A tryptophan on a loop stands out among the residues of this site on an arthropod pyridoxine-5'-phosphate oxidase. The site also takes in a hydrophobic stretch of strand, helices bearing isoleucines and leucines, and a scattering of arginines and lysines.

The target sequence was: MSADLSKMRKEYSDRHQILDENDIIDDPFELFHYWFEMAKEKAPDDKWTETNAVCLSTATKDGRPSSRMVLLKGYDPKNGFTFFTNYESRKGIEIQENEQVALLFYWNYLSRQIRIEGCAKKSSTEESDRYFQSRPKISQISARISEQSRPIDSRETLIQRQQKELEKFPNNTMIPRPEFWGGFHIQPKRFEFWQGQSDRTHDRFIFEFDSIEQKWKKYYRIQP

The starting design, an 82-residue minibinder, was: GNLEFDEDNFSKVFDAFLVWFTAEFEDDDGEPFFELDDKVFEDARDYFKEEVKKHIDDFDDNVDMFDFFAKNFMDFLIDRKR

All the structures and outcomes described here were predicted by a model, and none was measured.

The binder's first helix lay against the target's helical surface around Ile138 and Leu166. The loop after it crossed the target's Met69, Val70 and Leu71, and the third helix ran from target Arg155 to that tryptophan, Trp48. Each trial mutated the working design, meaning the best binder up to that point.

The first trial changed aspartate 61 to asparagine, in a binder loop with no steady hold on the target. The mutation appeared inconsequential for predicted binding and was not kept. The asparagine found no partner either, so the charge there probably mattered little.

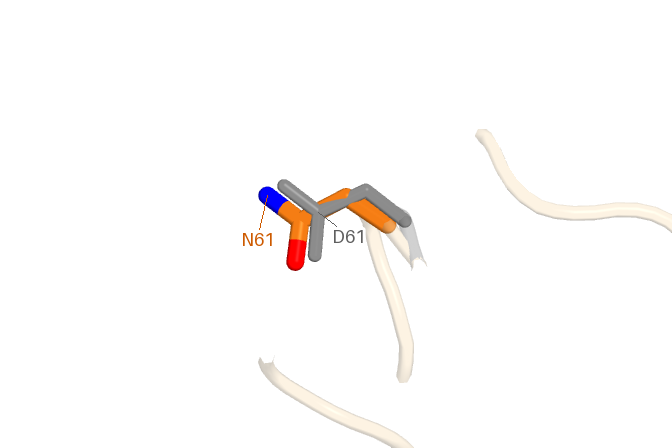
Binder aspartate 61 to asparagine, with the old side chain gray and the new one orange; target residues, blue in the close-ups, are too distant to be drawn here. Throughout, dashed lines are the polar contacts of just the one model drawn; the discussion ignores those that don't recur across predictions.

Next came aspartate 15 to isoleucine, leucine 18 to glutamate and aspartate 79 to tryptophan. In the first helix, Asp15 had rested on target Leu166 and Leu18 on target Ile138, while Asp79 in the third helix had no steady contact. Given these mutations, the variant was expected to fall far short of the working design in binding. It could not be placed reliably on the target. A carboxylate against Ile138 was a plausible culprit, though it was not tested alone.

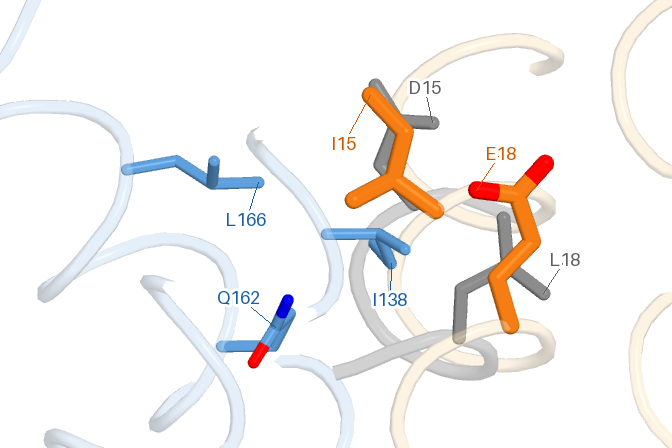
Aspartate 15 to isoleucine and leucine 18 to glutamate, with target Ile138, Gln162 and Leu166.

Valine 19 to alanine was then combined with phenylalanine 66 to proline and methionine 74 to valine. Val19 had nestled among the target's Ile138, Ile141, Ser142, Ile145 and Leu166. From the third helix, Phe66 had covered target Arg155, Leu158 and Ile159, and Met74 had touched Trp48. Relative to the working design, the set greatly weakened the predicted association. No dependable pose emerged. Alanine would underfill the hydrophobic patch and proline would disrupt the helix, and either might have been enough.

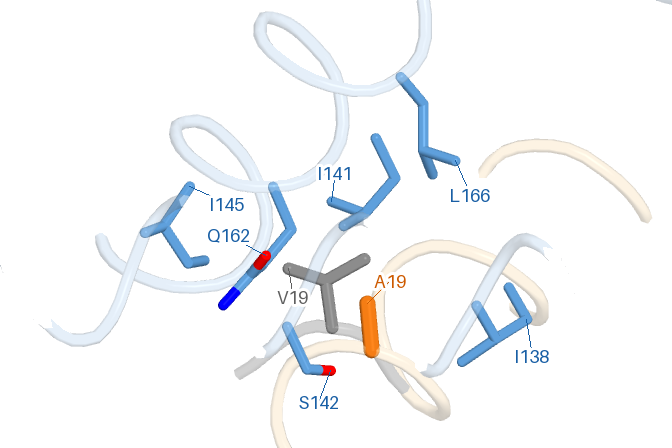
Valine 19 to alanine, among target Ile138, Ile141, Ser142, Ile145 and Leu166.

The following trial took leucine 18 to methionine, phenylalanine 33 to lysine and leucine 36 to threonine. Leu18 had contacted target Ile138; in the binder's loop, Phe33 had leaned on target Trp48 and Leu36 had grazed Pro136 and Ser139. Computed binding was sharply down against the working design. Met18 and Thr36 kept their predecessors' contacts, but Lys33 left the tryptophan and only brushed target Glu50. Binder Glu26 also lost its salt bridge to target Arg135, and binder Glu35 came near the like-charged Glu50. Removing the aromatic ring may have unsettled the loop.

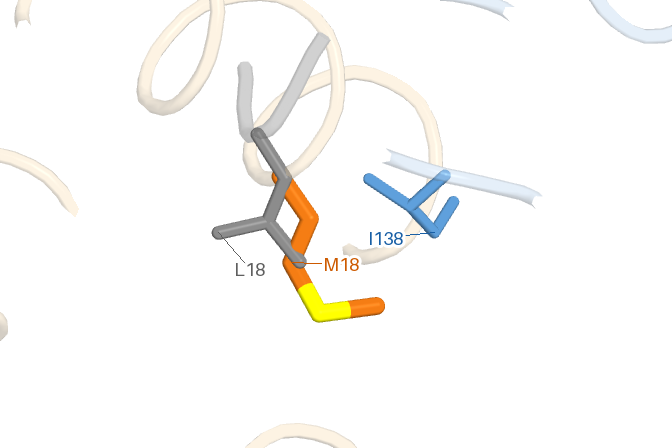
Leucine 18 to methionine, beside target Ile138.

Alanine 16 to methionine came with glutamate 24 to asparagine and phenylalanine 41 to tyrosine. Ala16 had sat against target Gln162, Glu24 had no steady partner, and Phe41 in the second helix had lain on target Pro136 and Ile138. According to the structural model, the mutations greatly decreased binding. With no trustworthy pose to inspect, crowding by the methionine or the added hydroxyl remained a guess.

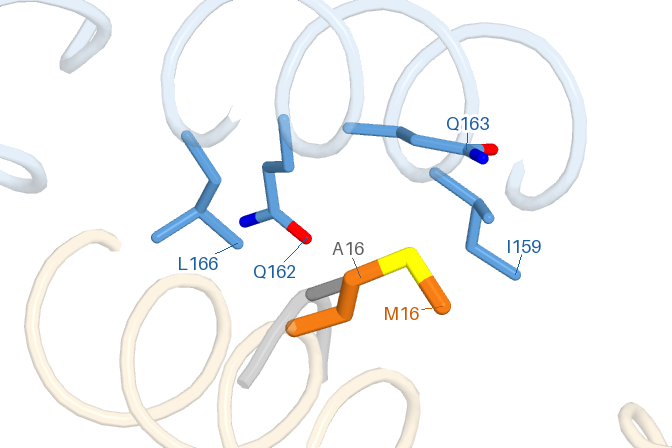
Alanine 16 to methionine, with target Ile159, Gln162, Gln163 and Leu166.

The binder's loop then received glycine 30 to leucine, proline 32 to isoleucine and leucine 36 to phenylalanine. Pro32 had lain across target Met69, Val70 and Leu71, while Gly30 had skimmed Arg68 and Met69, and Leu36 had skimmed Pro136 and Ser139. The combination appeared beneficial to predicted binding and became the working design. Ile32 held the same strand residues, Leu30 made no steady contact, and Phe36 just reached Pro136. Binder Ala23 settled onto target Ser142, although binder Asp29 lost its salt bridge to Arg68. Isoleucine may have suited the hydrophobic strand better, but the credit could not be divided.

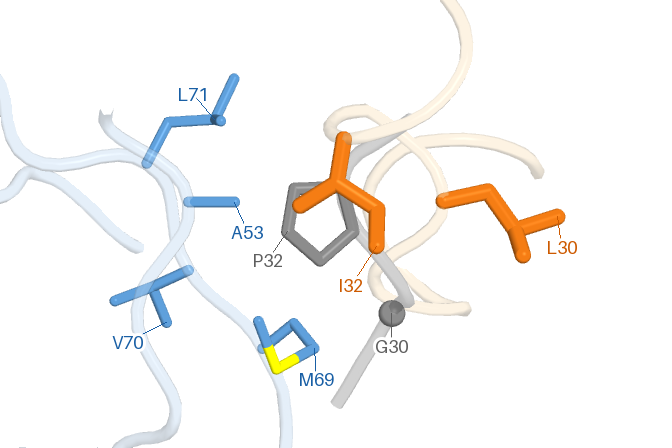
Proline 32 to isoleucine and glycine 30 to leucine, with target Ala53, Met69, Val70 and Leu71.

Aspartate 28 to asparagine altered the end of the first helix, where the aspartate had no lasting target contact. Given this mutation, the variant was expected to surpass the working design in binding, and it was carried forward. Asn28 made no steady contact either, but its neighbour Asp27 gained a hydrogen bond to target Ser146. The effect was presumably indirect, perhaps from easing repulsion within a very acidic stretch of the binder.

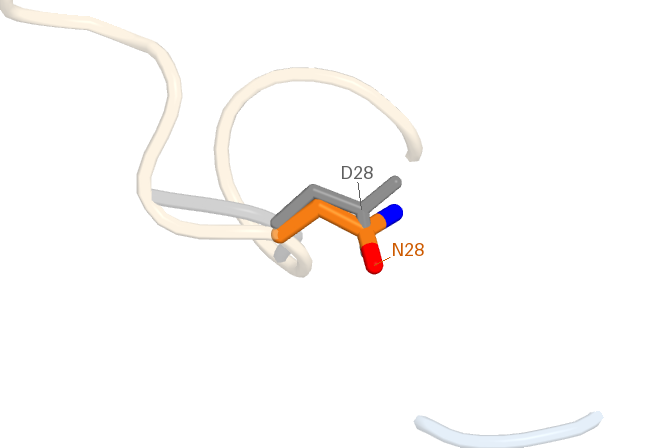
Aspartate 28 to asparagine, with no target residue near enough to be drawn.

The next set was aspartate 27 to lysine, isoleucine 32 to glutamate and phenylalanine 66 to aspartate. Asp27 had hydrogen-bonded to target Ser146 and the backbone of Glu147, Ile32 had covered the strand, and Phe66 had covered target Arg155, Leu158 and Ile159. The modelled association was far weaker than the working design's. Lys27 merely grazed target Ser149, and Glu32 put a charge against target Ala53, Met69 and Leu71. Asp66 formed a salt bridge with Arg155 but let go of Leu158. The new ion pair apparently could not repay the lost hydrogen bonds and hydrophobic packing.

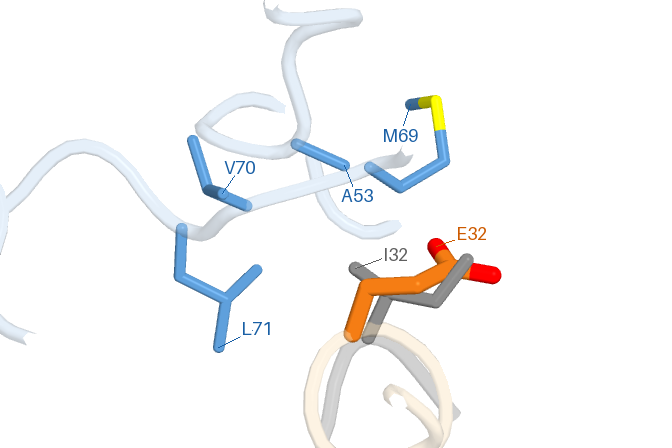
Isoleucine 32 to glutamate, with target Ala53, Met69, Val70 and Leu71.

Glutamate 35 to lysine, phenylalanine 41 to isoleucine and lysine 81 to valine followed. Glu35 had paired with target Lys73, and Phe41 had rested on Pro136 and Ile138. Lys81, late in the third helix, had lain along target Lys47 and Trp48, bonding to the former's backbone and pairing with Glu50. Predicted binding was steeply down. Both salt bridges disappeared and Ile41 lost hold of the target, though Val81 still touched Lys47 and Trp48. Poorer charge matching and the missing ring probably shared the blame.

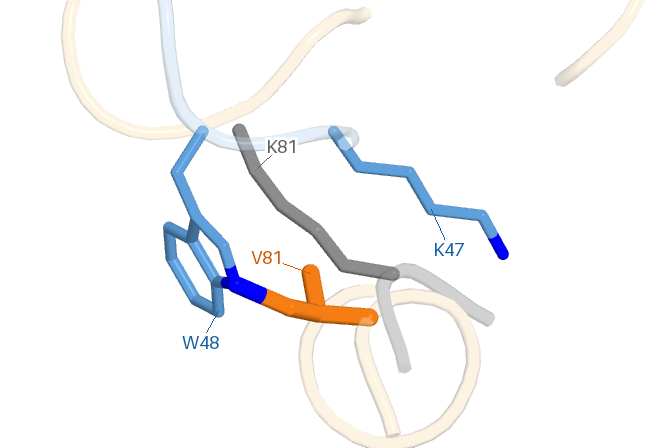
Lysine 81 to valine beside target Lys47 and Trp48, with the old binder laid onto the new pose.

Another trial joined valine 19 to asparagine, aspartate 27 to leucine and phenylalanine 33 to lysine. Val19 had occupied the target's isoleucine-rich patch, Asp27 had bonded to target Ser146 and Glu147, and Phe33 by now only brushed Trp48. In the structural model, these mutations decreased binding severely, and no reliable placement remained. Like alanine before it, asparagine would give that patch less hydrophobic surface, although neither was tried alone.

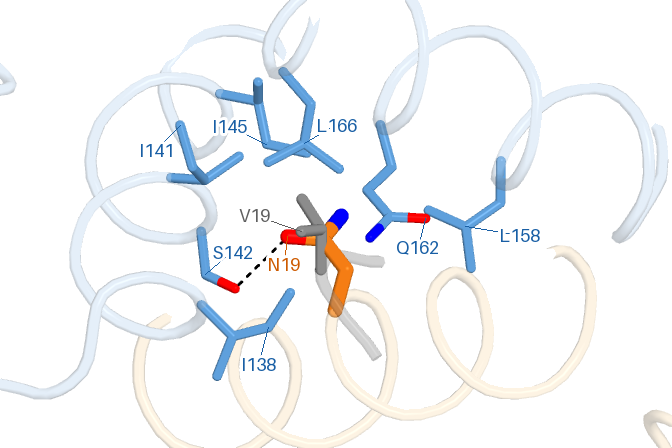
Valine 19 to asparagine, among target Ile138, Ile141, Ser142, Ile145 and Leu166.

Then came aspartate 29 to leucine, valine 63 to isoleucine and aspartate 67 to threonine. Asp29 had lain against target Arg68 and paired with Lys91. In the third helix, Val63 had touched target Arg155 and Glu156, and Asp67 had paired with Arg155. The set appeared highly detrimental to predicted binding. Ile63 kept the valine's contacts, but Leu29 had no steady partner and Thr67 offered Arg155 only a hydrogen bond. Binder Glu26 also parted from target Arg135. The loss of salt bridges seemed the likeliest cause.

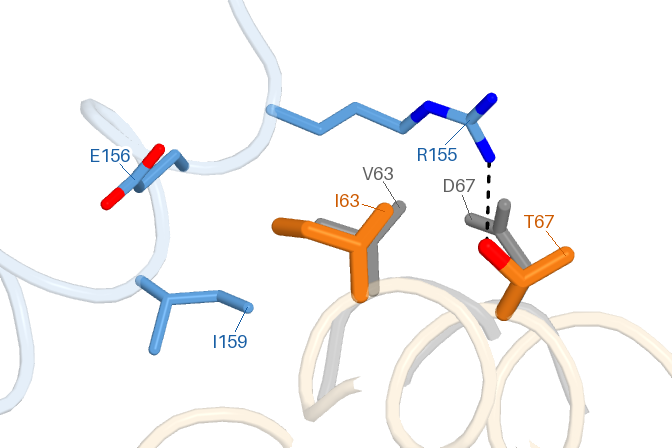
Valine 63 to isoleucine and aspartate 67 to threonine, with target Arg155, Glu156 and Ile159.

Tryptophan 20 to tyrosine replaced a first-helix ring that had rested on target Leu158 and Gln162. The variant was expected to roughly equal the working design in binding and was not adopted. Tyrosine reached the same residues, suggesting that the smaller ring sufficed.

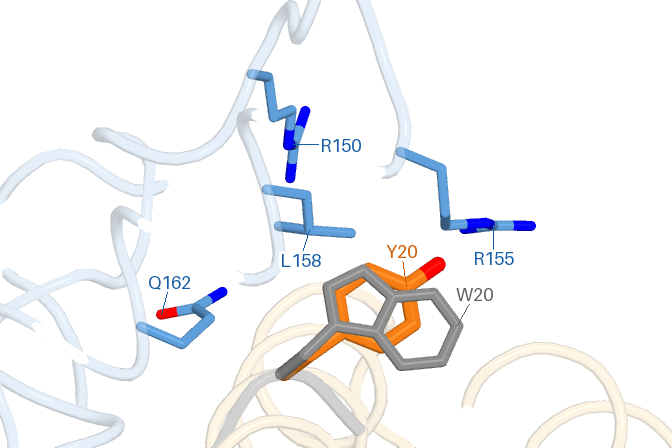
Tryptophan 20 to tyrosine, with target Arg150, Arg155, Leu158 and Gln162.

Tryptophan 20 to tyrosine was tried again with alanine 70 to glutamate and aspartate 79 to glutamate, both at third-helix positions lacking steady target contacts. Relative to the working design, this strengthened the predicted association, and all three were kept. Tyr20 stayed on target Leu158 and Gln162, Glu79 remained free, and Glu70 formed a salt bridge with target Arg155. Since the tyrosine alone had been neutral, that bridge was the most plausible explanation, though no variant isolated it.

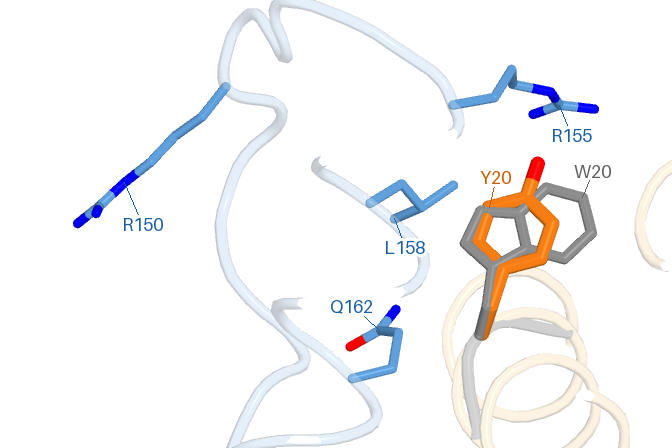
Tryptophan 20 to tyrosine in the combined variant, with target Arg150, Arg155, Leu158 and Gln162.

Glutamate 26 to arginine reversed a first-helix charge that had paired with target Arg135. Computed binding was down against the working design. Arg26 hydrogen-bonded to target Ser142 and the backbone of Ile145, but these bonds apparently did not make up for replacing the salt bridge with a like charge.

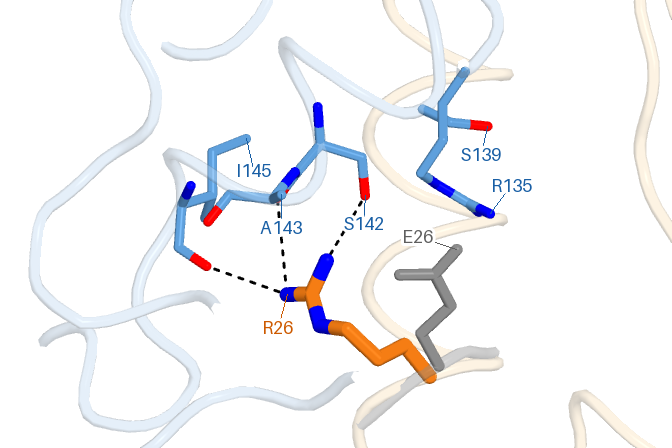
Glutamate 26 to arginine, with target Arg135, Ser139, Ser142, Ala143 and Ile145.

Glutamate 31 to histidine changed a loop residue that had leaned on target Leu71. According to the model, the mutation decreased binding. His31 still touched Leu71, while binder Ala16, some way along the chain, lost target Gln162. The contacts did not clearly explain the result.

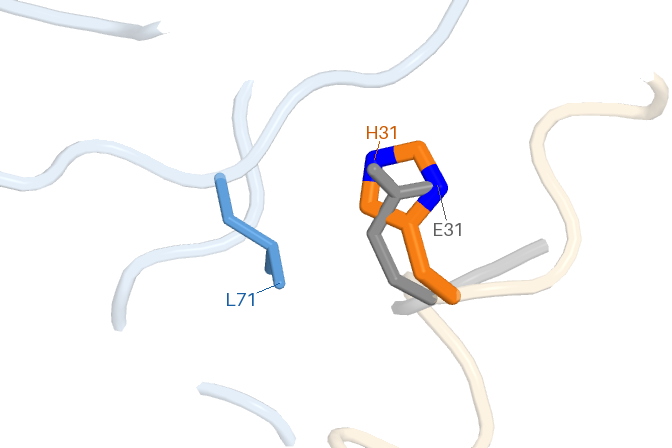
Glutamate 31 to histidine, beside target Leu71.

Glutamate 26 to glycine was combined with aspartate 29 to glutamate and phenylalanine 66 to tyrosine. The acids had paired with target Arg135 and Lys91 respectively, and Phe66 had covered target Arg155, Leu158 and Ile159. The mutations appeared strongly detrimental to predicted binding. Neither Gly26 nor Glu29 held the target, and Tyr66 lost Leu158. Keeping the charge at position 29 thus did not preserve its contacts here, though glycine may also have loosened the preceding helix.

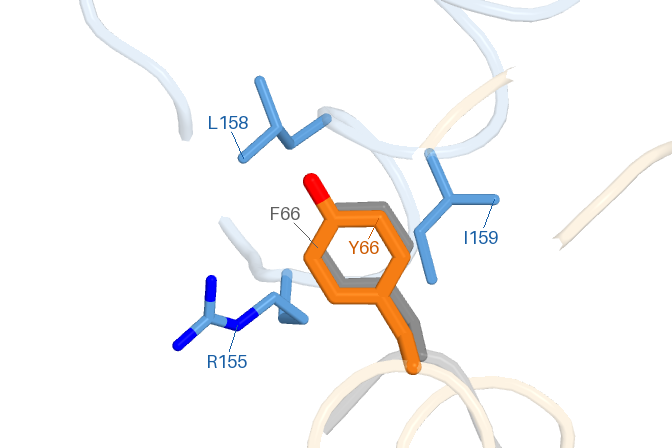
Phenylalanine 66 to tyrosine, with target Arg155, Leu158 and Ile159.

The best design overall was the one from the thirteenth trial, predicted to bind far better than the start and modelled with a confident interface. Its new residues were Tyr20, Asn28, Leu30, Ile32, Phe36, Glu70 and Glu79.

Its sequence was: GNLEFDEDNFSKVFDAFLVYFTAEFEDNDLEIFFEFDDKVFEDARDYFKEEVKKHIDDFDDNVDMFDFFEKNFMDFLIERKR

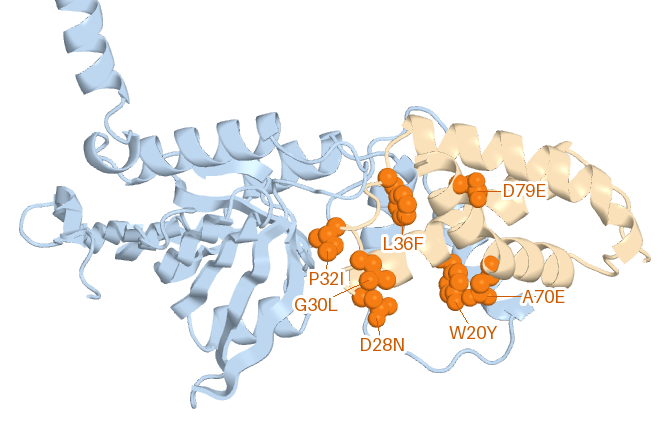
The whole final complex, with the target pale blue, the binder pale orange and the side chains that differ from the start as orange spheres.

The predictions favored a binder with hydrophobic anchors flanked by acids. The anchors were valine at 19 on the target's Ile138, Ile141, Ile145 and Leu166, isoleucine at 32 on its strand, and phenylalanines at 41 and 66 on its Pro136 and Leu158 surfaces. Binder position 20 accepted either tryptophan or tyrosine. The favored acids were Glu26 facing target Arg135, Asp29 facing Lys91, Glu35 facing Lys73, and Asp67 and Glu70 facing Arg155, while the unpaired position 28 did better as a neutral amide. Much of this rested on grouped mutations, with single-mutation support for positions 20, 26 and 28 and for glutamate over histidine at 31. Within that limit, the predictions argued against shrinking the anchors or making them polar, putting lysine at 33 near target Trp48, placing proline or glycine in the contacting helices, and removing acids that met the target's basic side chains.